# Side-chain changes in a minibinder against 2-C-methyl-D-erythritol 2,4-cyclodiphosphate synthase

The starting design was an 87-residue helical minibinder set against 2-C-methyl-D-erythritol 2,4-cyclodiphosphate synthase. All structures and effects on binding described here were predicted by computer, and none was measured.

Target sequence: MSRKPADGDKRRSASARAGAPKKQVARSSSAKKRSAVAAPVTRVFRPRSRDAGPPDLAFRIGHGYDAHRIEAGDGVTLGGVQIPCVWRLIAHSDGDVLIHALCDALLGACALGDIGKFFPDTDAKFKGVDSRELLRDVVARVDDLGYAVVNADLTLISEVPKVAPHVNLMRARLAEDLRVSPGAVNVKATTNERMGHIGRKEGMAGHAVVLIALRGDRSA

Starting design: MADFDGLTEEEYQVLESVLGSIDDPLTPAQARYVVRVLLRYLNLTPEEKERVARAMEEYIARHEGIGVDEFAEAFRAEVAAARRARR

Folding the sequences together gives this model.
Amino acid sequence: MSRKPADGDKRRSASARAGAPKKQVARSSSAKKRSAVAAPVTRVFRPRSRDAGPPDLAFRIGHGYDAHRIEAGDGVTLGGVQIPCVWRLIAHSDGDVLIHALCDALLGACALGDIGKFFPDTDAKFKGVDSRELLRDVVARVDDLGYAVVNADLTLISEVPKVAPHVNLMRARLAEDLRVSPGAVNVKATTNERMGHIGRKEGMAGHAVVLIALRGDRSA
Amino acid sequence: MADFDGLTEEEYQVLESVLGSIDDPLTPAQARYVVRVLLRYLNLTPEEKERVARAMEEYIARHEGIGVDEFAEAFRAEVAAARRARR
Repeated sequence: MSRKPADGDKRRSASARAGAPKKQVARSSSAKKRSAVAAPVTRVFRPRSRDAGPPDLAFRIGHGYDAHRIEAGDGVTLGGVQIPCVWRLIAHSDGDVLIHALCDALLGACALGDIGKFFPDTDAKFKGVDSRELLRDVVARVDDLGYAVVNADLTLISEVPKVAPHVNLMRARLAEDLRVSPGAVNVKATTNERMGHIGRKEGMAGHAVVLIALRGDRSA
Repeated sequence: MADFDGLTEEEYQVLESVLGSIDDPLTPAQARYVVRVLLRYLNLTPEEKERVARAMEEYIARHEGIGVDEFAEAFRAEVAAARRARR
């Protein structure tokens, strides 16, 4: 699995302001248009179709990886949590490497491609976006396919900042967006022991692994 | 309310978070930058921010290098002093 997000993201300021989507994806267009719902009086029974593709897997895994440069700034956003520090992430969005890796893991679990397919950095409506909005959009797509998240495990690789004080809040926010309990989400961090480009504080990286499962009730 | 030497618990966590991301000791330029970052996050009035910024500039100007612990102590003291000053 080739690992480098679209290179264009590296030029953006990580300001999480006016560019954030105004509405959750799952809510903004979710006035479901059931077809005019009027079934014919004598209904011709047709098998329900959930997918036109290959046989459903009861469980699917996905993995995601993301990396961004850092430079002098006044804070980073990781796992949906703003962390005051003397660094900033260089990205088209807020640069949240943990959320971006998680989005790629979810898309990978569904064989839908990667975050760049759905949220290209050439689309101005995603400029400066809060990465939690992207995550909610991806989770809605997973749900539309009949899957629910089971658990997720995330790893930050970075020399800075210290994230241990923020891990529980990250878990809570990610669990909210994934529609699971906080006990289903783990976030951990490690340095690169001062080795290589991460060790030189040129950037940071995130990994995510997710398990999803077919929902038991599909007749909703 | 929780009080950590003149800071709320949340403010103390901000201070620890910012200082945990820098080298020890600070150059004067780094120290000035850290003050700007901290004041962006702390819950101070504009007048209190101005007083802290001025006091910390005087402190920084007297030093060629500043230990992180000494910087933290000085910064907390100036926040407390600015909060005691009434408007």

The binder's first two helices lay against a patch of target loops and short strands. On helix 1, Val14 and Val18 rested on target Pro84, whose backbone accepted a hydrogen bond from Ser17. Binder Ser21 touched target Cys85 and Pro161 and hydrogen-bonded to Val86 and Trp87. In the following loop, Ile22 met target Val86 and Asp23 paired with target Lys201.

On helix 2, Tyr33 reached target Gly73 and Val86, while Val37, Arg40 and Tyr41 gathered around target Asp74. Each new design was compared with the reference, the best design up to that point, initially this one.

## 1. p.Gln13Leu/p.Tyr33Trp/p.Tyr41Phe

Predicted binding was reduced. Binder Phe41 still lay against target Asp74 and Pro84, but without tyrosine's hydroxyl it lost the hydrogen bonds to the Asp74 backbone and Gln82. Trp33 kept the bond to target Gly73, Leu13 gave up a marginal touch on target Pro165, and the binder shifted. The missing hydroxyl was a plausible cause, though not tested alone.

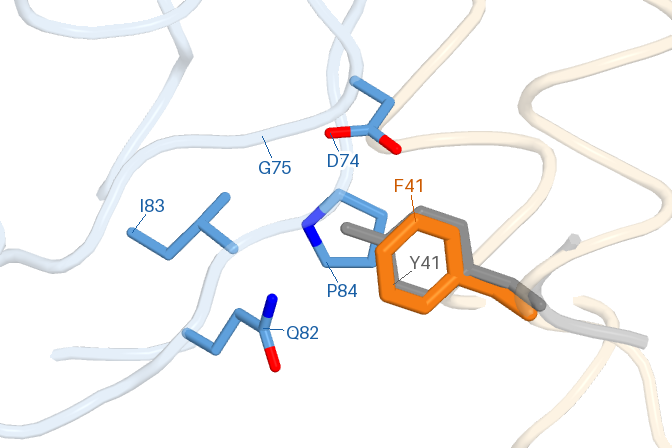
The p.Tyr41Phe change beside target Asp74, Gln82 and Pro84, with the old side chain gray, the new one orange and target residues blue. In every panel, a dashed line is a polar contact in that particular model; the discussion ignores those that don't recur across predictions.

## 2. p.Asp23His/p.Val37Ala/p.Tyr41Asn

Computed binding fell steeply, and the binder could not be placed reliably. Asp23 had supplied the charge opposite target Lys201, while Val37 and Tyr41 had covered target Asp74. Removing that charge and shortening both helix 2 side chains probably took away too much support at once.

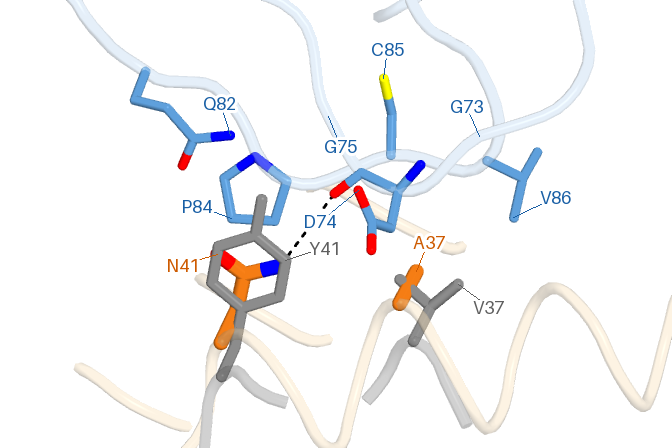
The p.Tyr41Asn and p.Val37Ala changes near target Asp74, Gln82 and Pro84.

## 3. p.Tyr41His/p.Arg62Glu/p.Glu64Gly

Predicted binding was essentially unchanged. His41 kept the hydrogen bond to the target's Asp74 backbone and the contact with Pro84, suggesting that a smaller ring with a donor could serve. Binder Ser21 traded its bonds to target Val86 and Trp87 for one to the Lys162 backbone. Binder positions 62 and 64 stayed off the interface, and the starting design remained the reference.

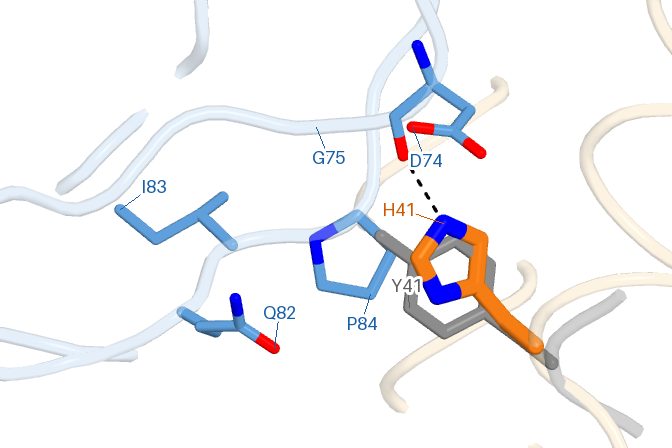
The p.Tyr41His change beside target Asp74 and Pro84.

## 4. p.Tyr33Leu/p.Arg40Tyr/p.Tyr41Ile

The modelled interface deteriorated severely, leaving no trustworthy arrangement of the chains. The original side chains had hydrogen-bonded to target Gly73, Asp74 and Gln82 and formed a salt bridge with Asp74. Leucine and isoleucine have no side-chain donors, and tyrosine has no positive charge, so helix 2 presumably became a poor match for this polar loop.

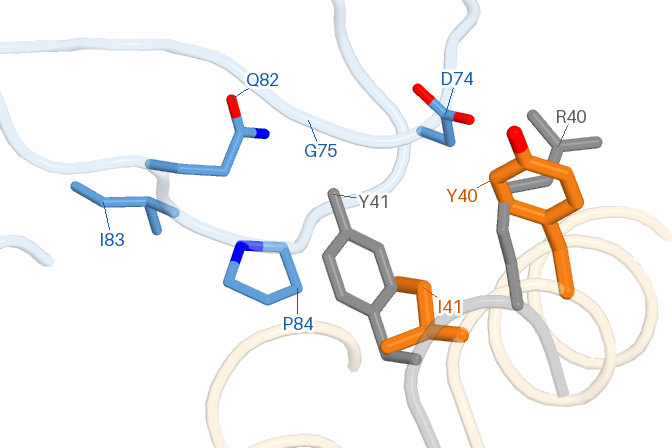
The p.Tyr41Ile and p.Arg40Tyr changes near target Asp74, Gln82 and Pro84.

## 5. p.Val18Gly

This single change was predicted to destabilize the complex greatly, and no dependable binding position emerged. Binder Val18 had pressed against target Pro84 and Cys85. Glycine removes that nonpolar surface and also tends to loosen a helix, and either effect could have explained the loss.

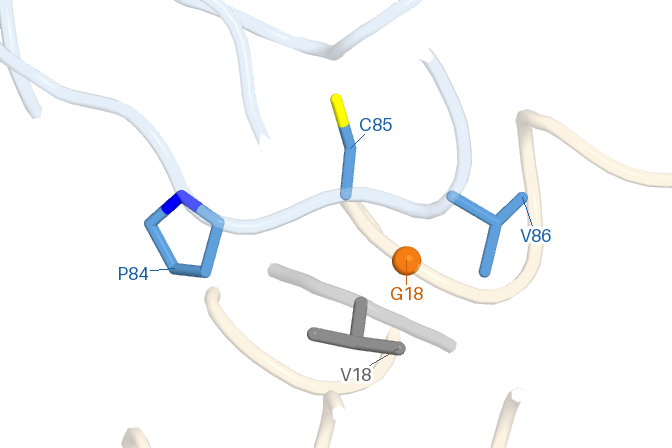
The p.Val18Gly change facing target Pro84, Cys85 and Val86.

## 6. p.Ser17Glu/p.Val18Thr/p.Tyr41Gln

Computed binding went down sharply, with the binder's placement left uncertain. All three original residues had contacted target Pro84. Glutamate cannot ordinarily replace serine as a donor to the backbone carbonyl, threonine makes a nonpolar contact partly polar, and glutamine lacks a flat ring. Their separate costs could not be resolved.

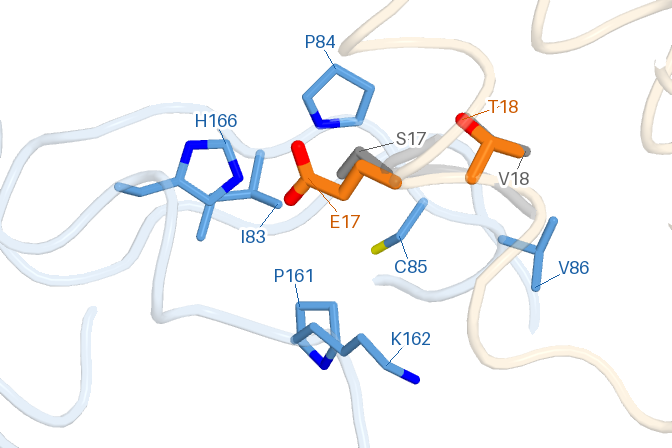
The p.Ser17Glu and p.Val18Thr changes, laid onto the earlier design's pose, near target Pro84, Cys85 and Lys162.

## 7. p.Tyr41Trp

Predicted binding improved. Binder Trp41 preserved the hydrogen bond to the target's Asp74 backbone and spread across Gln82, Ile83 and Pro84. The indole offers both an NH donor and a broader face, which apparently suited this stretch. The gain came even though binder Ser21 lost its bonds to target Val86 and Trp87, and Asp23 its salt bridge to Lys201. This design became the reference.

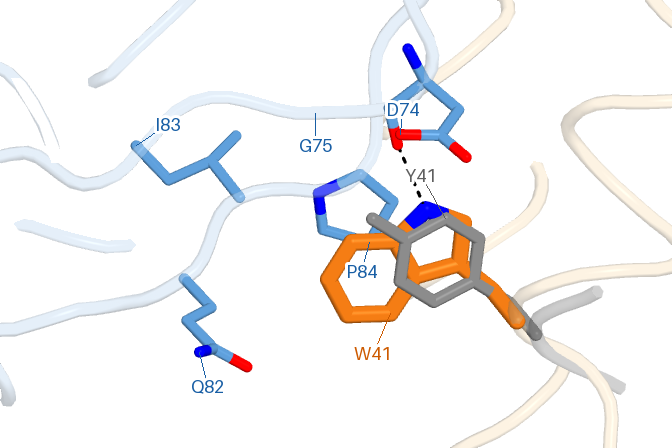
The p.Tyr41Trp change beside target Asp74, Gln82, Ile83 and Pro84.

## 8. p.Gly20Arg/p.Ile22Ala/p.Arg40Lys

The modelled interface improved. Lys40 retained the salt bridge to target Asp74, Ala22 still touched target Val86, and Arg20 found no lasting partner. Binder Ser21 recovered its hydrogen bonds to target Val86 and Trp87, although Val37 lost a contact with Val86. The smaller residue at 22 may have let the end of helix 1 settle, but no change was isolated. All three were carried forward in the new reference.

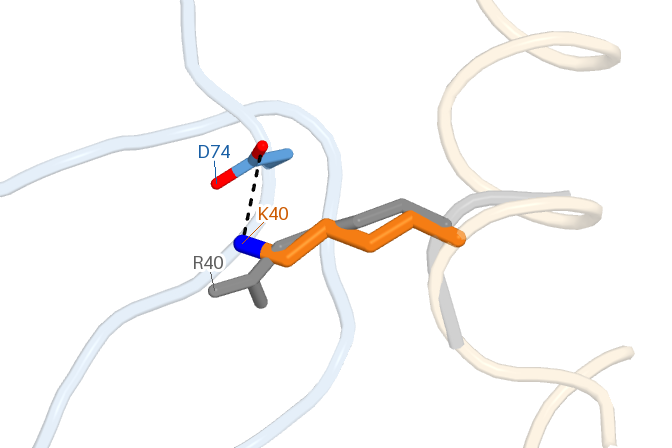
The p.Arg40Lys change opposite target Asp74.

## 9. p.Val14Ile/p.Ser17Tyr/p.Ala22Gly

Predicted binding was greatly reduced, and the chains had no convincing fit. Binder Val14 and Ser17 had sat against target Pro84, where larger side chains may have crowded the surface and displaced the backbone hydrogen bond. Gly22 also lacked the methyl group that had reached target Val86.

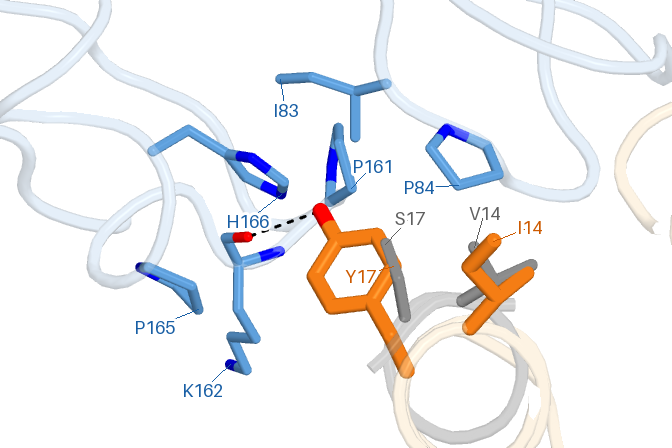
The p.Ser17Tyr and p.Val14Ile changes near target Pro84, Lys162 and His166.

## 10. p.Ser21Asn/p.Lys40Arg/p.Trp41Arg

These changes were predicted to destabilize the complex strongly. Asn21 bonded to the target's Lys162 backbone instead of Val86 and Trp87, and binder Ala22 came away from Val86. Both arginines formed salt bridges with target Asp74. Arg41 also hydrogen-bonded to that residue's backbone and to Gln82, but no longer covered Ile83. Extra polar contacts apparently could not make up for the lost packing.

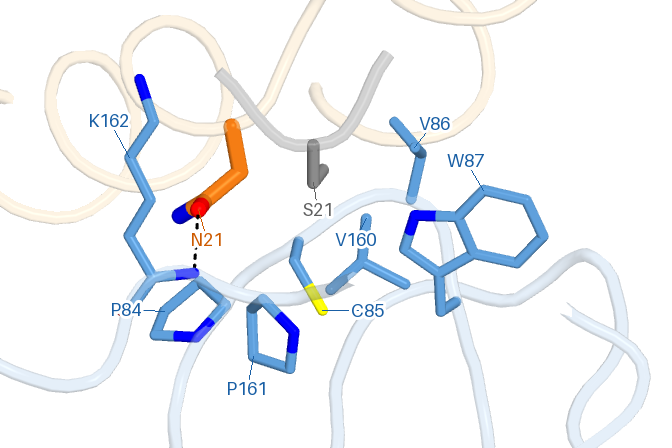
The p.Ser21Asn change among target Cys85, Val86, Trp87, Pro161 and Lys162.

## 11. p.Tyr59Trp

Computed binding stayed about level. Position 59 lay on the binder's third helix, where neither ring made lasting contact with the target, so the larger aromatic surface had nothing new to cover. The change was not kept.

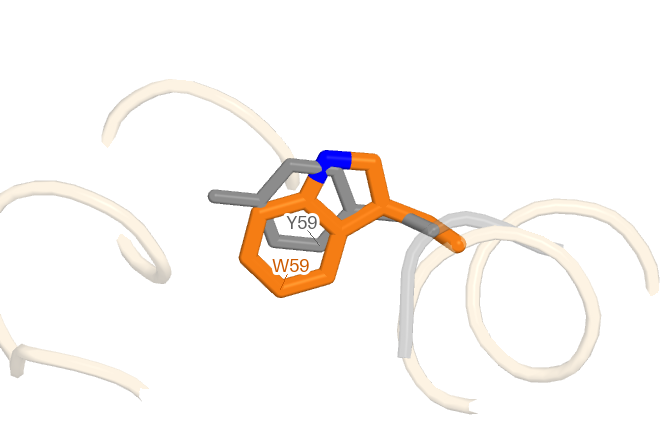
The p.Tyr59Trp change, with no target residue near enough to draw.

## 12. p.Glu73Arg

The modelled interface was neither better nor worse. Binder position 73, on helix 4, was clear of the target with either side chain, which probably explained why reversing its charge mattered so little. The reference stayed as it was.

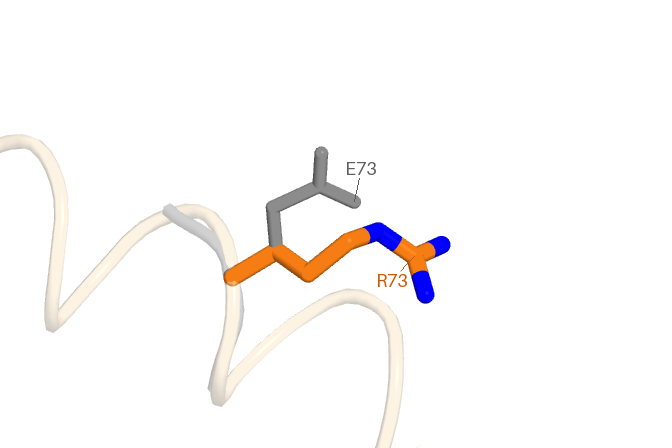
The p.Glu73Arg change, with no target residue within drawing range.

## 13. p.Trp41Phe

Predicted binding went down. Binder Phe41 touched target Asp74 and Pro84 but lost the backbone hydrogen bond and the reach over Gln82 and Ile83. Made alone, this change showed that an aromatic ring was not enough to match tryptophan. The donor and the larger face disappeared together, so either or both may have mattered.

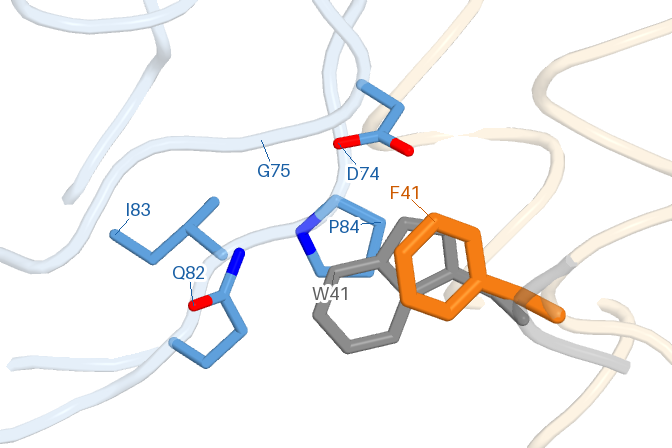
The p.Trp41Phe change beside target Asp74, Gln82, Ile83 and Pro84.

## 14. p.Val18Ala/p.Ser21Gly/p.Val34Asn

Computed binding dropped drastically, and no credible complex was obtained. Ala18 offered less surface to target Pro84, while Gly21 lacked the hydroxyl that had bonded to the target's Val86 backbone. Binder Val34 had only grazed Val86, so asparagine there may instead have disturbed the binder's own packing.

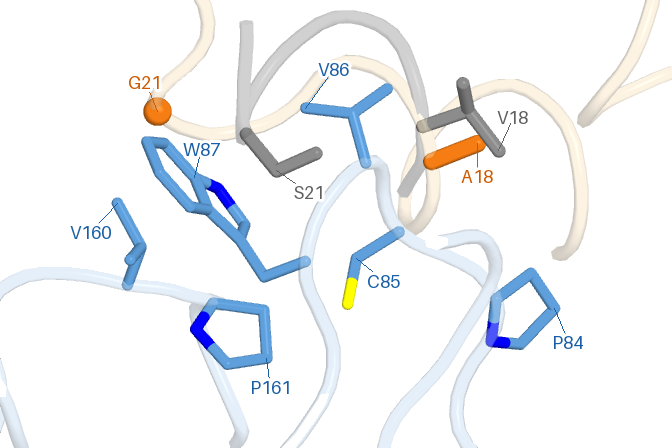
The p.Ser21Gly and p.Val18Ala changes near target Pro84, Cys85, Val86 and Trp87.

## 15. p.Val18Ala/p.Val37Ile/p.Lys40Arg

The modelled interface deteriorated badly, with the binder's position unresolved. Arginine at 40 had paired with target Asp74 in earlier references, making it the least likely culprit. Thinner cover of target Pro84 by Ala18 was a likelier cause, consistent with design 5, though the bulkier Ile37 might also have crowded Asp74.

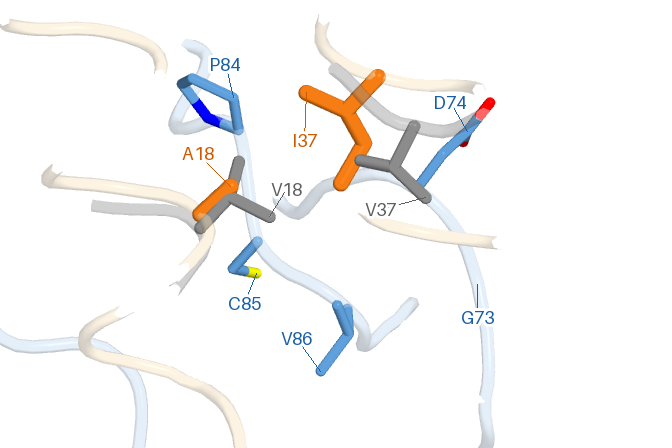
The p.Val37Ile and p.Val18Ala changes near target Asp74, Pro84 and Val86.

## 16. p.Ala22Arg/p.Tyr33Arg/p.Trp41His

Predicted binding suffered a large reduction, and the binder found no well-defined seat. Binder Ala22 and Tyr33 had both touched target Val86, a nonpolar side chain that seemed ill suited to two long, charged neighbours. Histidine at 41 had been tolerated in design 3, but here it replaced the broader tryptophan and may have added to the loss.

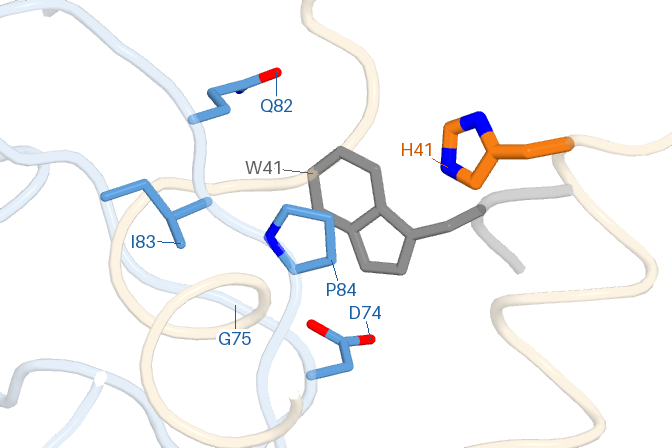
The p.Trp41His change, laid onto the earlier design's pose, near target Asp74, Gln82, Ile83 and Pro84.

## 17. p.Leu19Ile/p.Tyr33Ala/p.Gly65Glu

Computed binding went up. Ala33 gave up tyrosine's hydrogen bond to the target's Gly73 backbone and its packing against Gly73 and Val86, while binder Val37 regained contact with Val86. Neither Ile19 nor Glu65 engaged the target. The contacts did not readily explain the gain, but they indicated that Tyr33 was dispensable in this setting. All three changes entered the new reference.

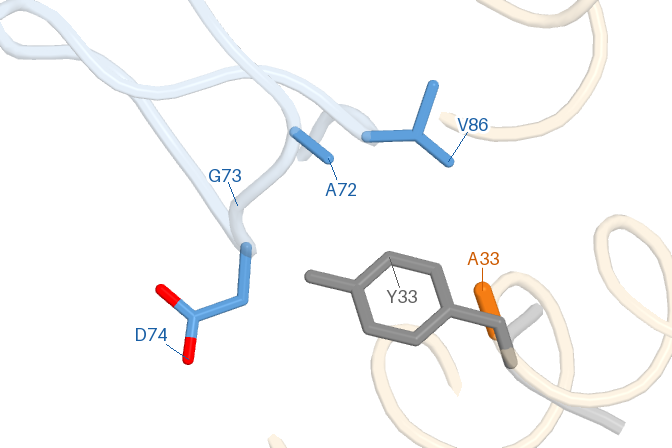
The p.Tyr33Ala change near target Gly73, Asp74 and Val86.

## 18. p.Val14Phe/p.Ser21Ala/p.Val37Ala

The complex was predicted to be much less stable, and its geometry became uncertain. Phe14 put a large ring where valine had met target Pro84, Ala21 removed the hydroxyl that bonded to the target's Val86 backbone, and Ala37 shortened the side chain spanning target Asp74 and Val86. Any of these could have contributed.

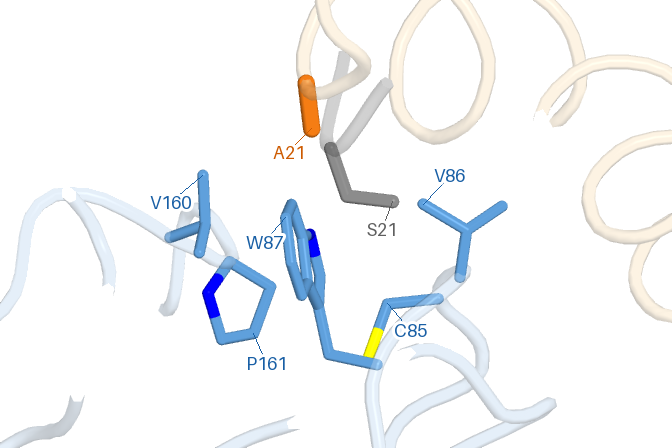
The p.Ser21Ala change near target Cys85, Val86, Trp87 and Pro161.

## What this target wants from a binder

Design 17 was the best overall, with a confidently modelled interface and predicted binding far better than at the start. It carried p.Leu19Ile/p.Gly20Arg/p.Ile22Ala/p.Tyr33Ala/p.Arg40Lys/p.Tyr41Trp/p.Gly65Glu.

Final design: MADFDGLTEEEYQVLESVIRSADDPLTPAQARAVVRVLLKWLNLTPEEKERVARAMEEYIARHEEIGVDEFAEAFRAEVAAARRARR

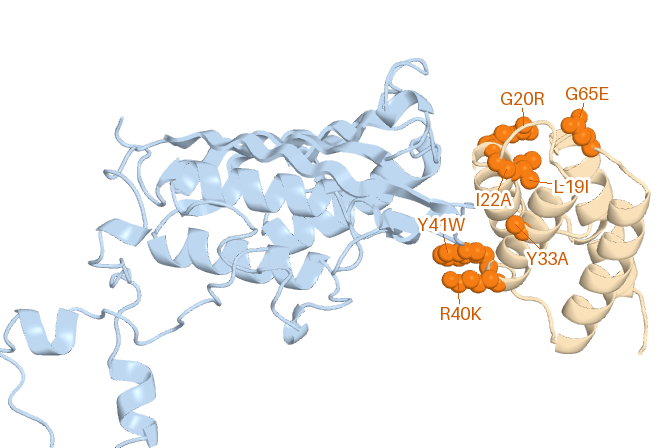
The whole final complex, with the target pale blue, the binder pale orange and side chains that differ from the start as orange spheres.

The predictions favored enclosing target Pro84 with compact nonpolar side chains at binder positions 14 and 18 and a broad ring with a donor at 41. The clearest evidence came from single changes: tryptophan at 41 outperformed tyrosine and phenylalanine, and glycine at 18 was very costly.

They also favored serines at binder positions 17 and 21, whose small hydroxyl-bearing side chains reached the target backbone at Pro84 and Val86. Target Asp74 was suited by a positive charge at 40 and a valine at 37, which shared cover of target Val86 with Ala22. Binder Asp23 paired with target Lys201 in the final model, although design 7 improved without that bridge. These preferences were less certain, because they rested on combined changes.

The changes to avoid, by these predictions, were those that thinned or crowded the packing around target Pro84, removed the donor at binder position 41, replaced either serine, or set long charged side chains against target Val86. Binder position 33 needed no ring, and the single changes on helices 3 and 4 offered no predicted benefit.